Scientist: The target is a DUF5069 domain-containing protein from Candidatus Saccharibacteria, with this sequence: MPVLSKTVLANLGINLSDEAFASLSEHFEETLDTRVFDEIAYELSPEQAHELASMRDAGDSEIVQWLQTNVPDFADIVSDEVDILLGEIAENSENIAGNNN

The starting design is an 81-residue minibinder: MPLSRRELRRLERRERLKRLMKRYRRLYERFRRRYPDPEEIARELAREAGISPETARLIVALFGAAGYPEGGVESIVSRFL

Predicted structure:
């Protein structure tokens, strides 16, 4: 399932041009990736950051196991950043759509 | 040295939106179990949260359209990396 669904938005009366939707989806994914990385990096000790950097050649499964051990709130971090970003989208859309806040 | 005014406003907005959206998500999940029609979910969200019908429809659309990565942590890491 894609991260954002144009059809779901349209069913609720939110009609974006193909260009606007593609731009929104790209912005959403890029911003989410950047913010999640920043939050993880901010929480790591210097020793953990060094350990993760040395895992460039590790497989995805090994990196995931490392995150589960060293950043046990990783899923919560992602969930929080998604909710913040969706809130920003909703708030910005209200301003653009004339629902002034 | 304290945070700049711009940085402080940015952090305050983040915290406000995080709390607000977590509350809306909990209501959304409760109403989703009861109401299959997204328009009904949006109406109930608007009433319970005290927000405009247009805002509620947008929030419901965003929650329905933007799923958390499937497969849990592994899926998230794959997209991140």

How does it sit?

Colleague: Its first helix lays arginines and lysines along an acidic target helix, from Asp80 to Glu91. Its third helix meets target Leu9, Leu12, Leu86 and Ile89, and its fourth reaches target Phe37, Val64 and Phe74. All structures and outcomes here come from computation, not from measurement.

Scientist: The first trial is R57L/Y68F/E74F/F80W. Binder Arg57 grazes target Leu12 and Ile14, Tyr68 touches target Val82, Glu74 has no steady partner, and Phe80 meets target Phe37. What happens?

Colleague: The calculation strongly disfavors it and cannot place the binder reliably. No single mutation can be blamed, and the start remains the working design.

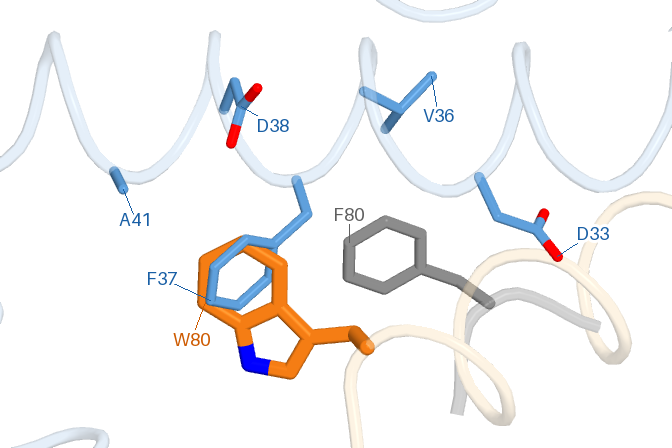
F80W is overlaid on the earlier pose near target Val36 and Phe37, with the old side chain gray, the new one orange and target residues blue. The close-ups each come from a single predicted structure, whose polar contacts are dashed; the description keeps to bonds found in a majority of the models.

Scientist: What about I59V/A66Y/V73M/I76V? Binder Ile59 only brushes target Ala90, as Ala66 does target Val3 and Leu86. Val73 contacts target Val64, and Ile76 target Phe74 and Val78.

Colleague: It is predicted to bind better and becomes the working design. Tyr66 lies against target Leu24, Phe28 and Leu86 and hydrogen-bonds to target Ser25. Met73 adds target Phe74, Val76 meets target Val36 and Phe74, and Val59 has no steady contact. The tyrosine plausibly fills space that alanine leaves empty, though its share isn't isolated.

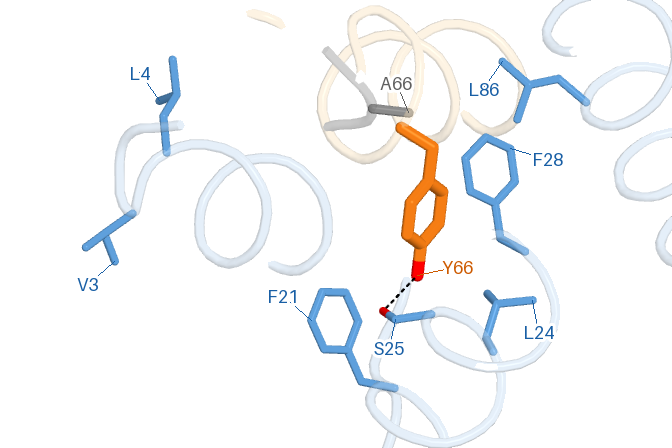
A66Y is shown with target Leu24, Ser25, Phe28 and Leu86.

Scientist: And E74K alone? Binder Glu74 still lacks a steady partner.

Colleague: That is predicted to be harmful, so glutamate stays. Lysine finds no partner either, while binder Tyr66 trades target Leu24 and Ser25 for Val3 and Leu4. The local contacts don't explain the loss.

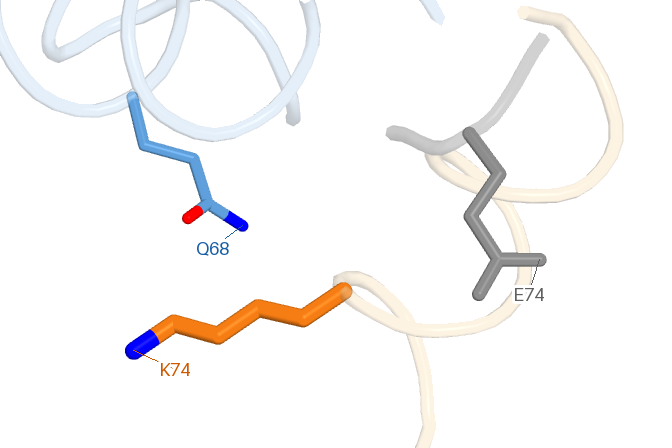
E74K appears near target Gln68, with the old binder laid onto the new pose.

Scientist: Next is E39L/R57A/L62F/G72V. Binder Glu39 skims target Asn11 and Leu12, Arg57 rests on that leucine, Leu62 touches target Leu86, Ile89 and Ala90, and Gly72 has no regular contact.

Colleague: The calculation favors this set, and it carries forward. In a shifted pose, Phe62 bridges target Leu4, Leu24, Phe28, Leu86 and Ile89. Leu39 and Ala57 meet target Leu12, and Val72 reaches target Pro2 and Val78. Together they probably match these nonpolar surfaces better.

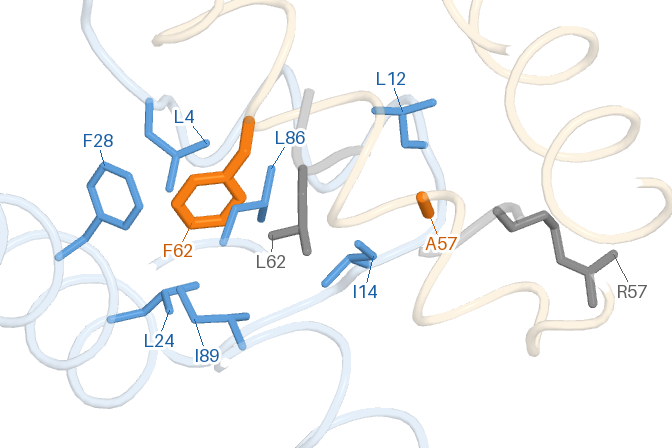
L62F and R57A are drawn with target Leu12, Ile14, Phe28 and Ile89.

Scientist: How about K18R/Y66F/V72L/F80Y? Binder Lys18 forms a salt bridge with target Asp80, and Tyr66 now hydrogen-bonds to target Glu29. Val72 touches target Pro2 and Val78, and Phe80 target Asp33 and Phe37.

Colleague: It is predicted to bind worse and is dropped. Arg18 lacks the salt bridge, Phe66 has no hydroxyl for the hydrogen bond, Leu72 loses target Pro2, and Tyr80 loses target Asp33. Any of these conservative swaps could matter.

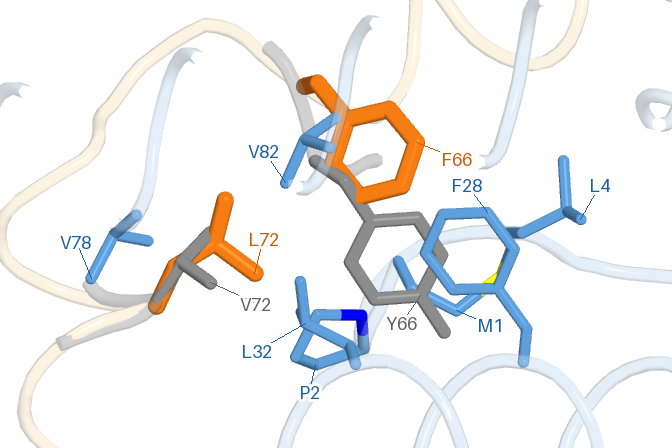
Y66F and V72L are shown with target Pro2, Phe28, Val78 and Val82.

Scientist: Then A42E/A65L/R79F/F80L? Binder Ala42 grazes target Leu12, Ala65 meets target Leu4, Arg79 pairs with target Glu29 and Asp33, and Phe80 lies against target Asp33 and Phe37.

Colleague: This is predicted to destabilize the complex greatly. The pose shifts, and although Leu65 adds target Leu9 and Phe21 and Leu80 reaches target Leu67, Glu42 has no partner and Phe79 cannot form salt bridges. The extra packing may not repay the lost charge pairing.

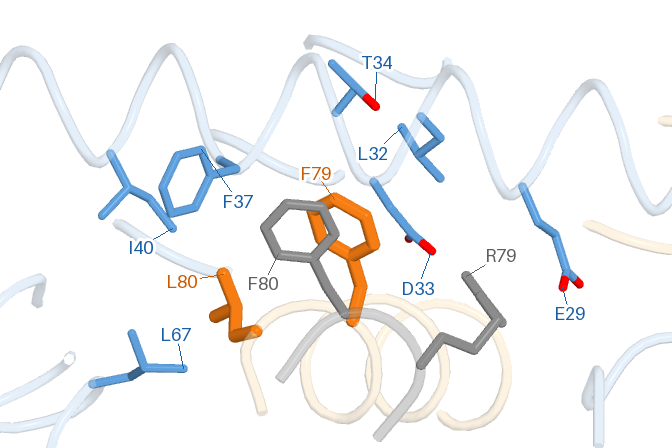
R79F and F80L appear with target Glu29, Asp33, Phe37 and Leu67.

Scientist: What of A57W/M73E/V76M/S78F? Binder Ala57 contacts target Leu12 and Ile14; Met73, target Phe74, Ala75 and Val78; and Val76, target Leu32, Asp33, Val36 and Phe37. Ser78 brushes target Asp60.

Colleague: It is predicted to bind far worse. Trp57 keeps only target Leu12 and Met76 only target Leu32, while Glu73 hardly reaches the target and Phe78 has no steady contact. Charge on a nonpolar patch and bulk in snug sites are both plausible causes.

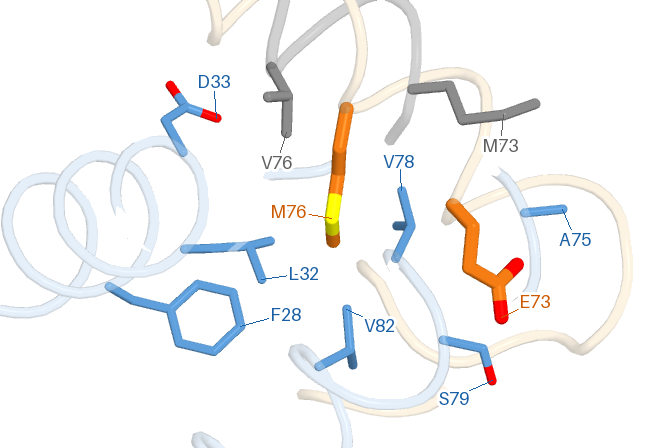
V76M and M73E are drawn with target Leu32, Asp33, Ala75 and Val78.

Scientist: And R13H/R14K/M21R/E54F? Binder Arg13 pairs with target Glu88 and Glu91, and Arg14 with target Glu39 and Glu81. Met21 covers target Asp83, Leu86 and Gly87, while Glu54 skims target Ile14 and Ser93.

Colleague: The calculation heavily disfavors it. The binder sits differently, with His13 on target Asp83 and Ile84, Phe54 on target Ile89, and Lys14 and Arg21 disengaged. The original salt bridges may help hold the first helix in register.

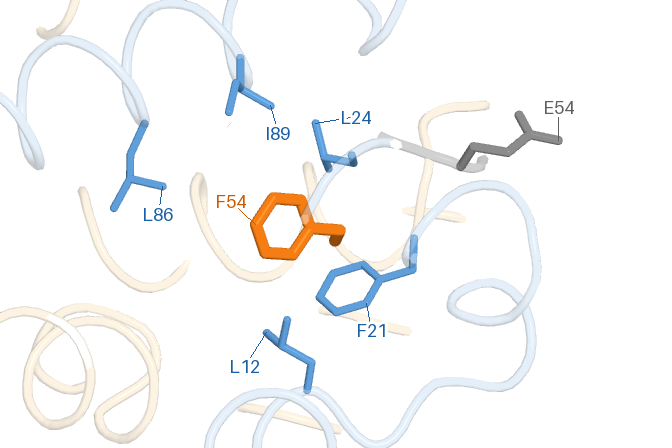
E54F appears near target Leu86 and Ile89, with the old binder laid onto the new pose.

Scientist: What does F63L do alone? Binder Phe63 touches target Leu86.

Colleague: It is predicted to be helpful and joins the working design. Leu63 keeps the same partner, binder Arg25 gains packing against target Asp83, and binder Ala65 loses target Leu4. A smaller side chain may let the helices settle, but the contacts give no clear reason.

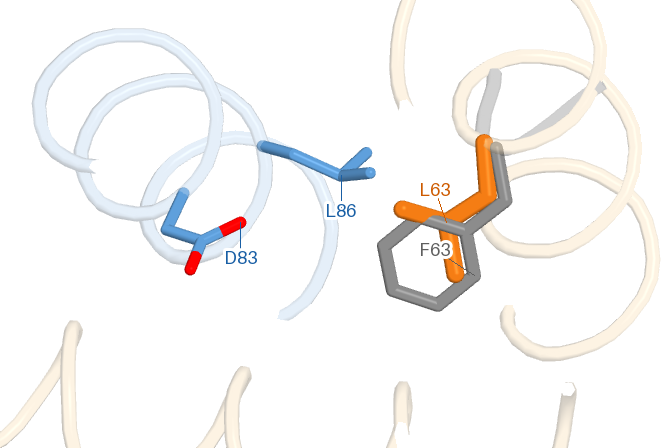
F63L is shown with target Asp83 and Leu86.

Scientist: And R79A, at the binder arginine that pairs with target Glu29 and Asp33?

Colleague: It is predicted to be very harmful, so arginine stays. Alanine still touches target Asp33, but the salt bridges vanish and binder Tyr66 loses its hydrogen bond to the backbone of target Leu4. This isolates position 79, and suggests that the acidic patch needs a long, positive side chain.

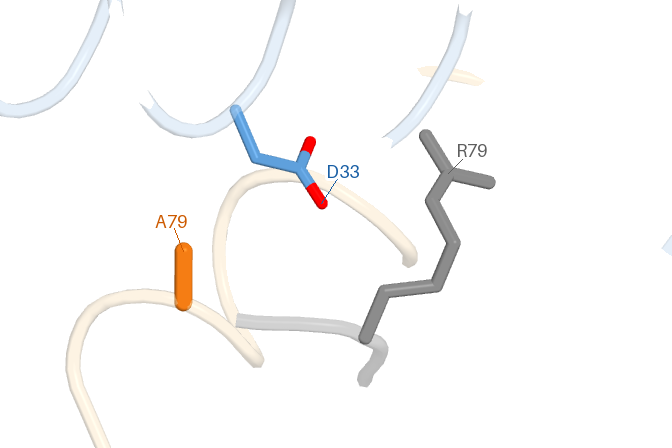
R79A appears beside target Asp33, with the old binder laid onto the new pose.

Scientist: Consider R16L/K18N/A42V/I51S. Binder Arg16 pairs with target Glu91 and Lys18 with target Asp80. Ala42 grazes target Leu12, and Ile51 leans on target Glu94.

Colleague: Predicted binding is far worse, with no dependable pose. Removing positive charges opposite the acidic helix is a likely contributor.

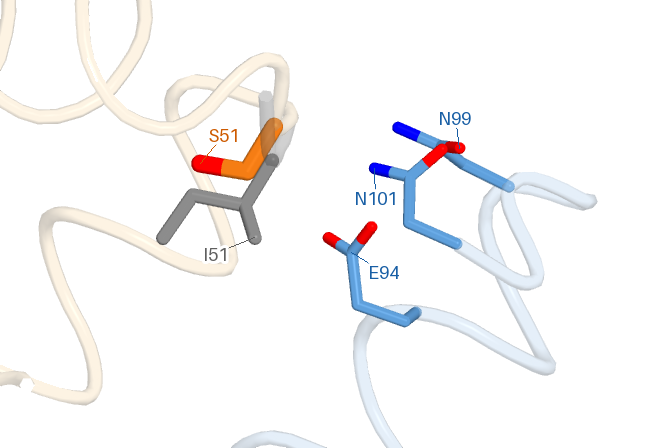
I51S is overlaid on the earlier pose near target Glu94 and Asn99.

Scientist: What about R13E/K18E/I51M/F62M? Binder Arg13 and Lys18 pair with that helix's acids, Ile51 touches target Glu94, and Phe62 occupies the hydrophobic cluster around target Phe28.

Colleague: It is strongly disfavored by the calculation, and the binder's placement is uncertain. The new glutamates would face target acids, so repulsion is plausible, though losing the aromatic ring may also count.

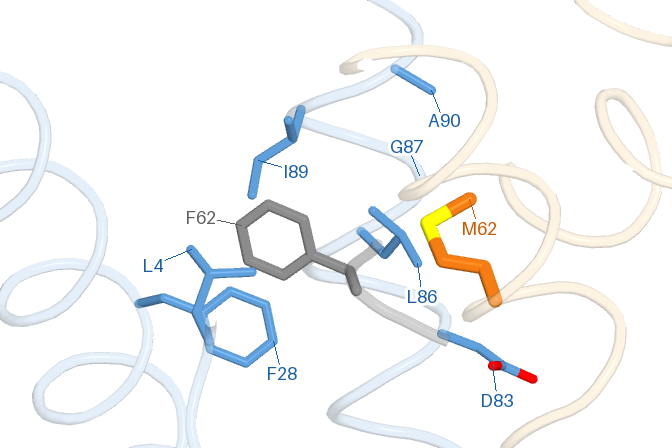
F62M is overlaid on the earlier pose among target Leu4, Phe28, Leu86 and Ile89.

Scientist: And F62L by itself? The binder's ring spans target Leu4, Leu24, Phe28, Leu86 and Ile89.

Colleague: This reversion is predicted to destabilize the complex severely. Leucine loses target Leu24 and Phe28 while keeping the rest, and binder Tyr66 loses target Val3 and Val82. Phenylalanine apparently has the reach to join both sides of the cluster.

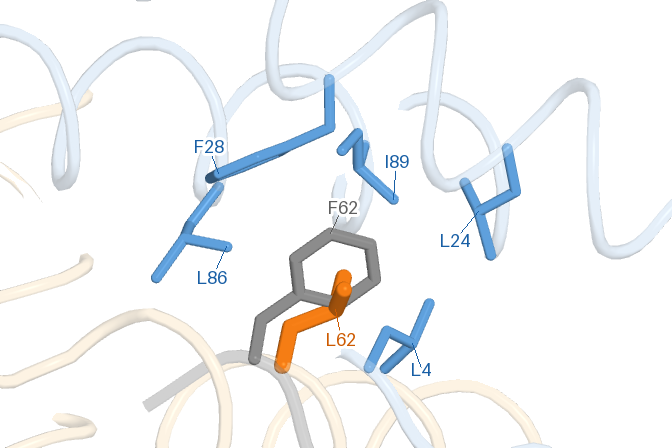
F62L is drawn with target Leu4, Leu24, Phe28, Leu86 and Ile89.

Scientist: How does P38W/I51K/A57Y/V60I fare? Binder Ala57 and Val60 sit against target Leu12, which Pro38 just brushes, and Ile51 meets target Glu94.

Colleague: It is predicted to bind much worse, and no trustworthy arrangement emerges. Larger side chains may crowd target Leu12, but that is only an inference.

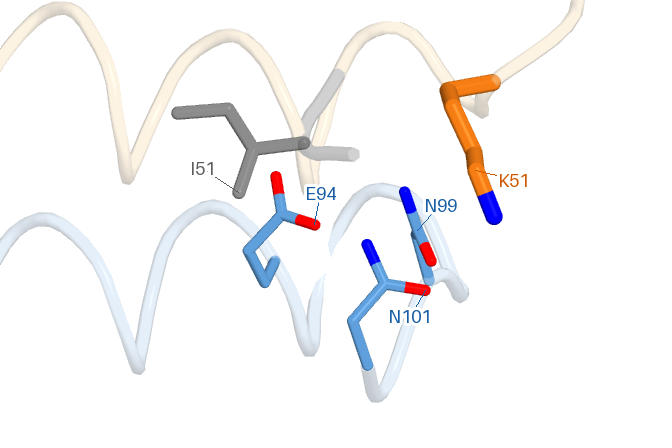
I51K is overlaid on the earlier pose near target Glu94 and Asn99.

Scientist: Then K18M/A61L/E74R/V76A? Binder Lys18 pairs with target Asp80, and Ala61 touches target Leu9. Glu74 now hydrogen-bonds to target Ser61, and Val76 nestles by target Val36 and Phe37.

Colleague: The set is predicted to be very harmful and leaves the pose unresolved. Lost polar contacts, crowding at binder position 61 or a gap at 76 could each contribute.

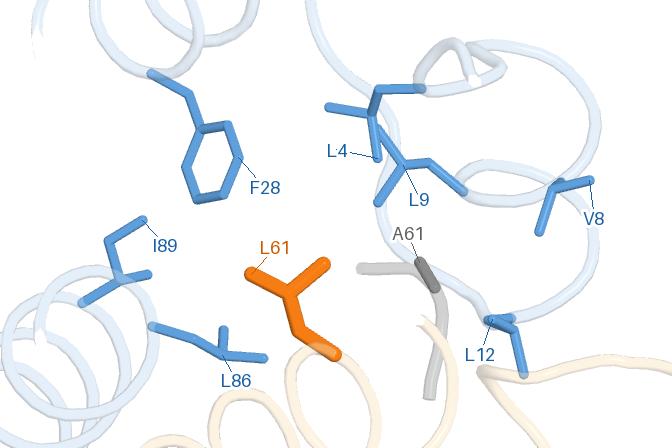
A61L is overlaid on the earlier pose beside target Val8, Leu9 and Leu12.

Scientist: What about L17F/F62L/Y66D/V76I? Binder Leu17 lies on target Ile84, Gly87 and Glu88. Phe62 and Tyr66 share target Phe28, and Val76 contacts the patch around target Val36.

Colleague: The calculation disfavors it sharply and settles on no reliable pose. F62L is already costly alone, and an aspartate near target Glu29 might add repulsion.

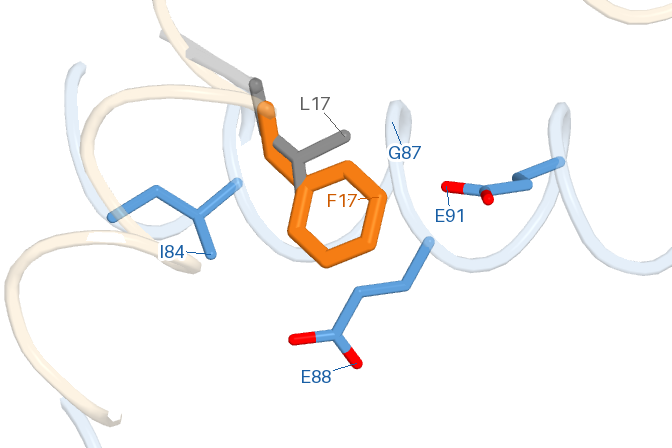
L17F is shown with target Ile84, Gly87, Glu88 and Glu91.

Scientist: And R13F/Y66W/R79V/F80K? Binder Arg13 pairs with target Glu88 and Glu91, and Arg79 with target Glu29 and Asp33. Tyr66 hydrogen-bonds to target Glu29 and the Leu4 backbone, and Phe80 meets target Phe37.

Colleague: It is predicted to bind far worse, with no credible placement. Losing Arg79 is a reasonable suspect given R79A, though the other mutations also remove side chains that suit their surroundings.

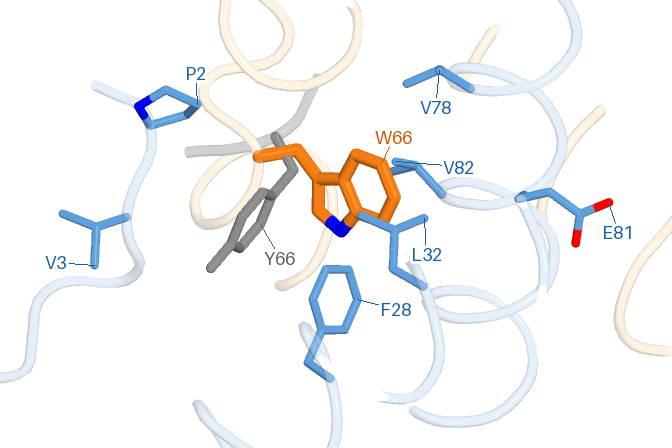
Y66W is overlaid on the earlier pose among target Pro2, Val3, Phe28 and Val82.

Scientist: Which design comes out best overall?

Colleague: The one carrying E39L/R57A/I59V/L62F/F63L/A66Y/G72V/V73M/I76V. It is predicted to bind far better than the start, with a confidently modelled interface. Its sequence is: MPLSRRELRRLERRERLKRLMKRYRRLYERFRRRYPDPLEIARELAREAGISPETAALVVAFLGAYGYPEGVMESVVSRFL

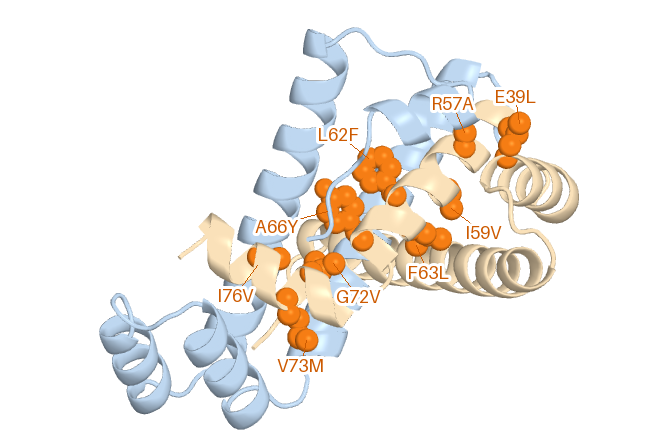
The final complex shows the target in pale blue and the binder in pale orange, with side chains that differ from the start as orange spheres.

Scientist: So what does this target want from a binder?

Colleague: The predictions favor a fitted hydrophobic center flanked by positive charge. Single mutations give the clearest evidence on the binder: phenylalanine at 62 to span the nonpolar cluster, arginine at 79 for target Glu29 and Asp33, leucine over phenylalanine at 63, and glutamate over lysine at 74.

Grouped trials suggest, less firmly, tyrosine at binder position 66 for packing and hydrogen bonding, basic residues at 13, 14, 16 and 18 along the acidic helix, and nonpolar Val72, Met73, Val76 and Phe80 on the binder's fourth helix. The predictions argue against removing or reversing those positive charges, putting charge on the nonpolar patches, and adding bulk at binder positions 57 and 61, where alanine appears to fit.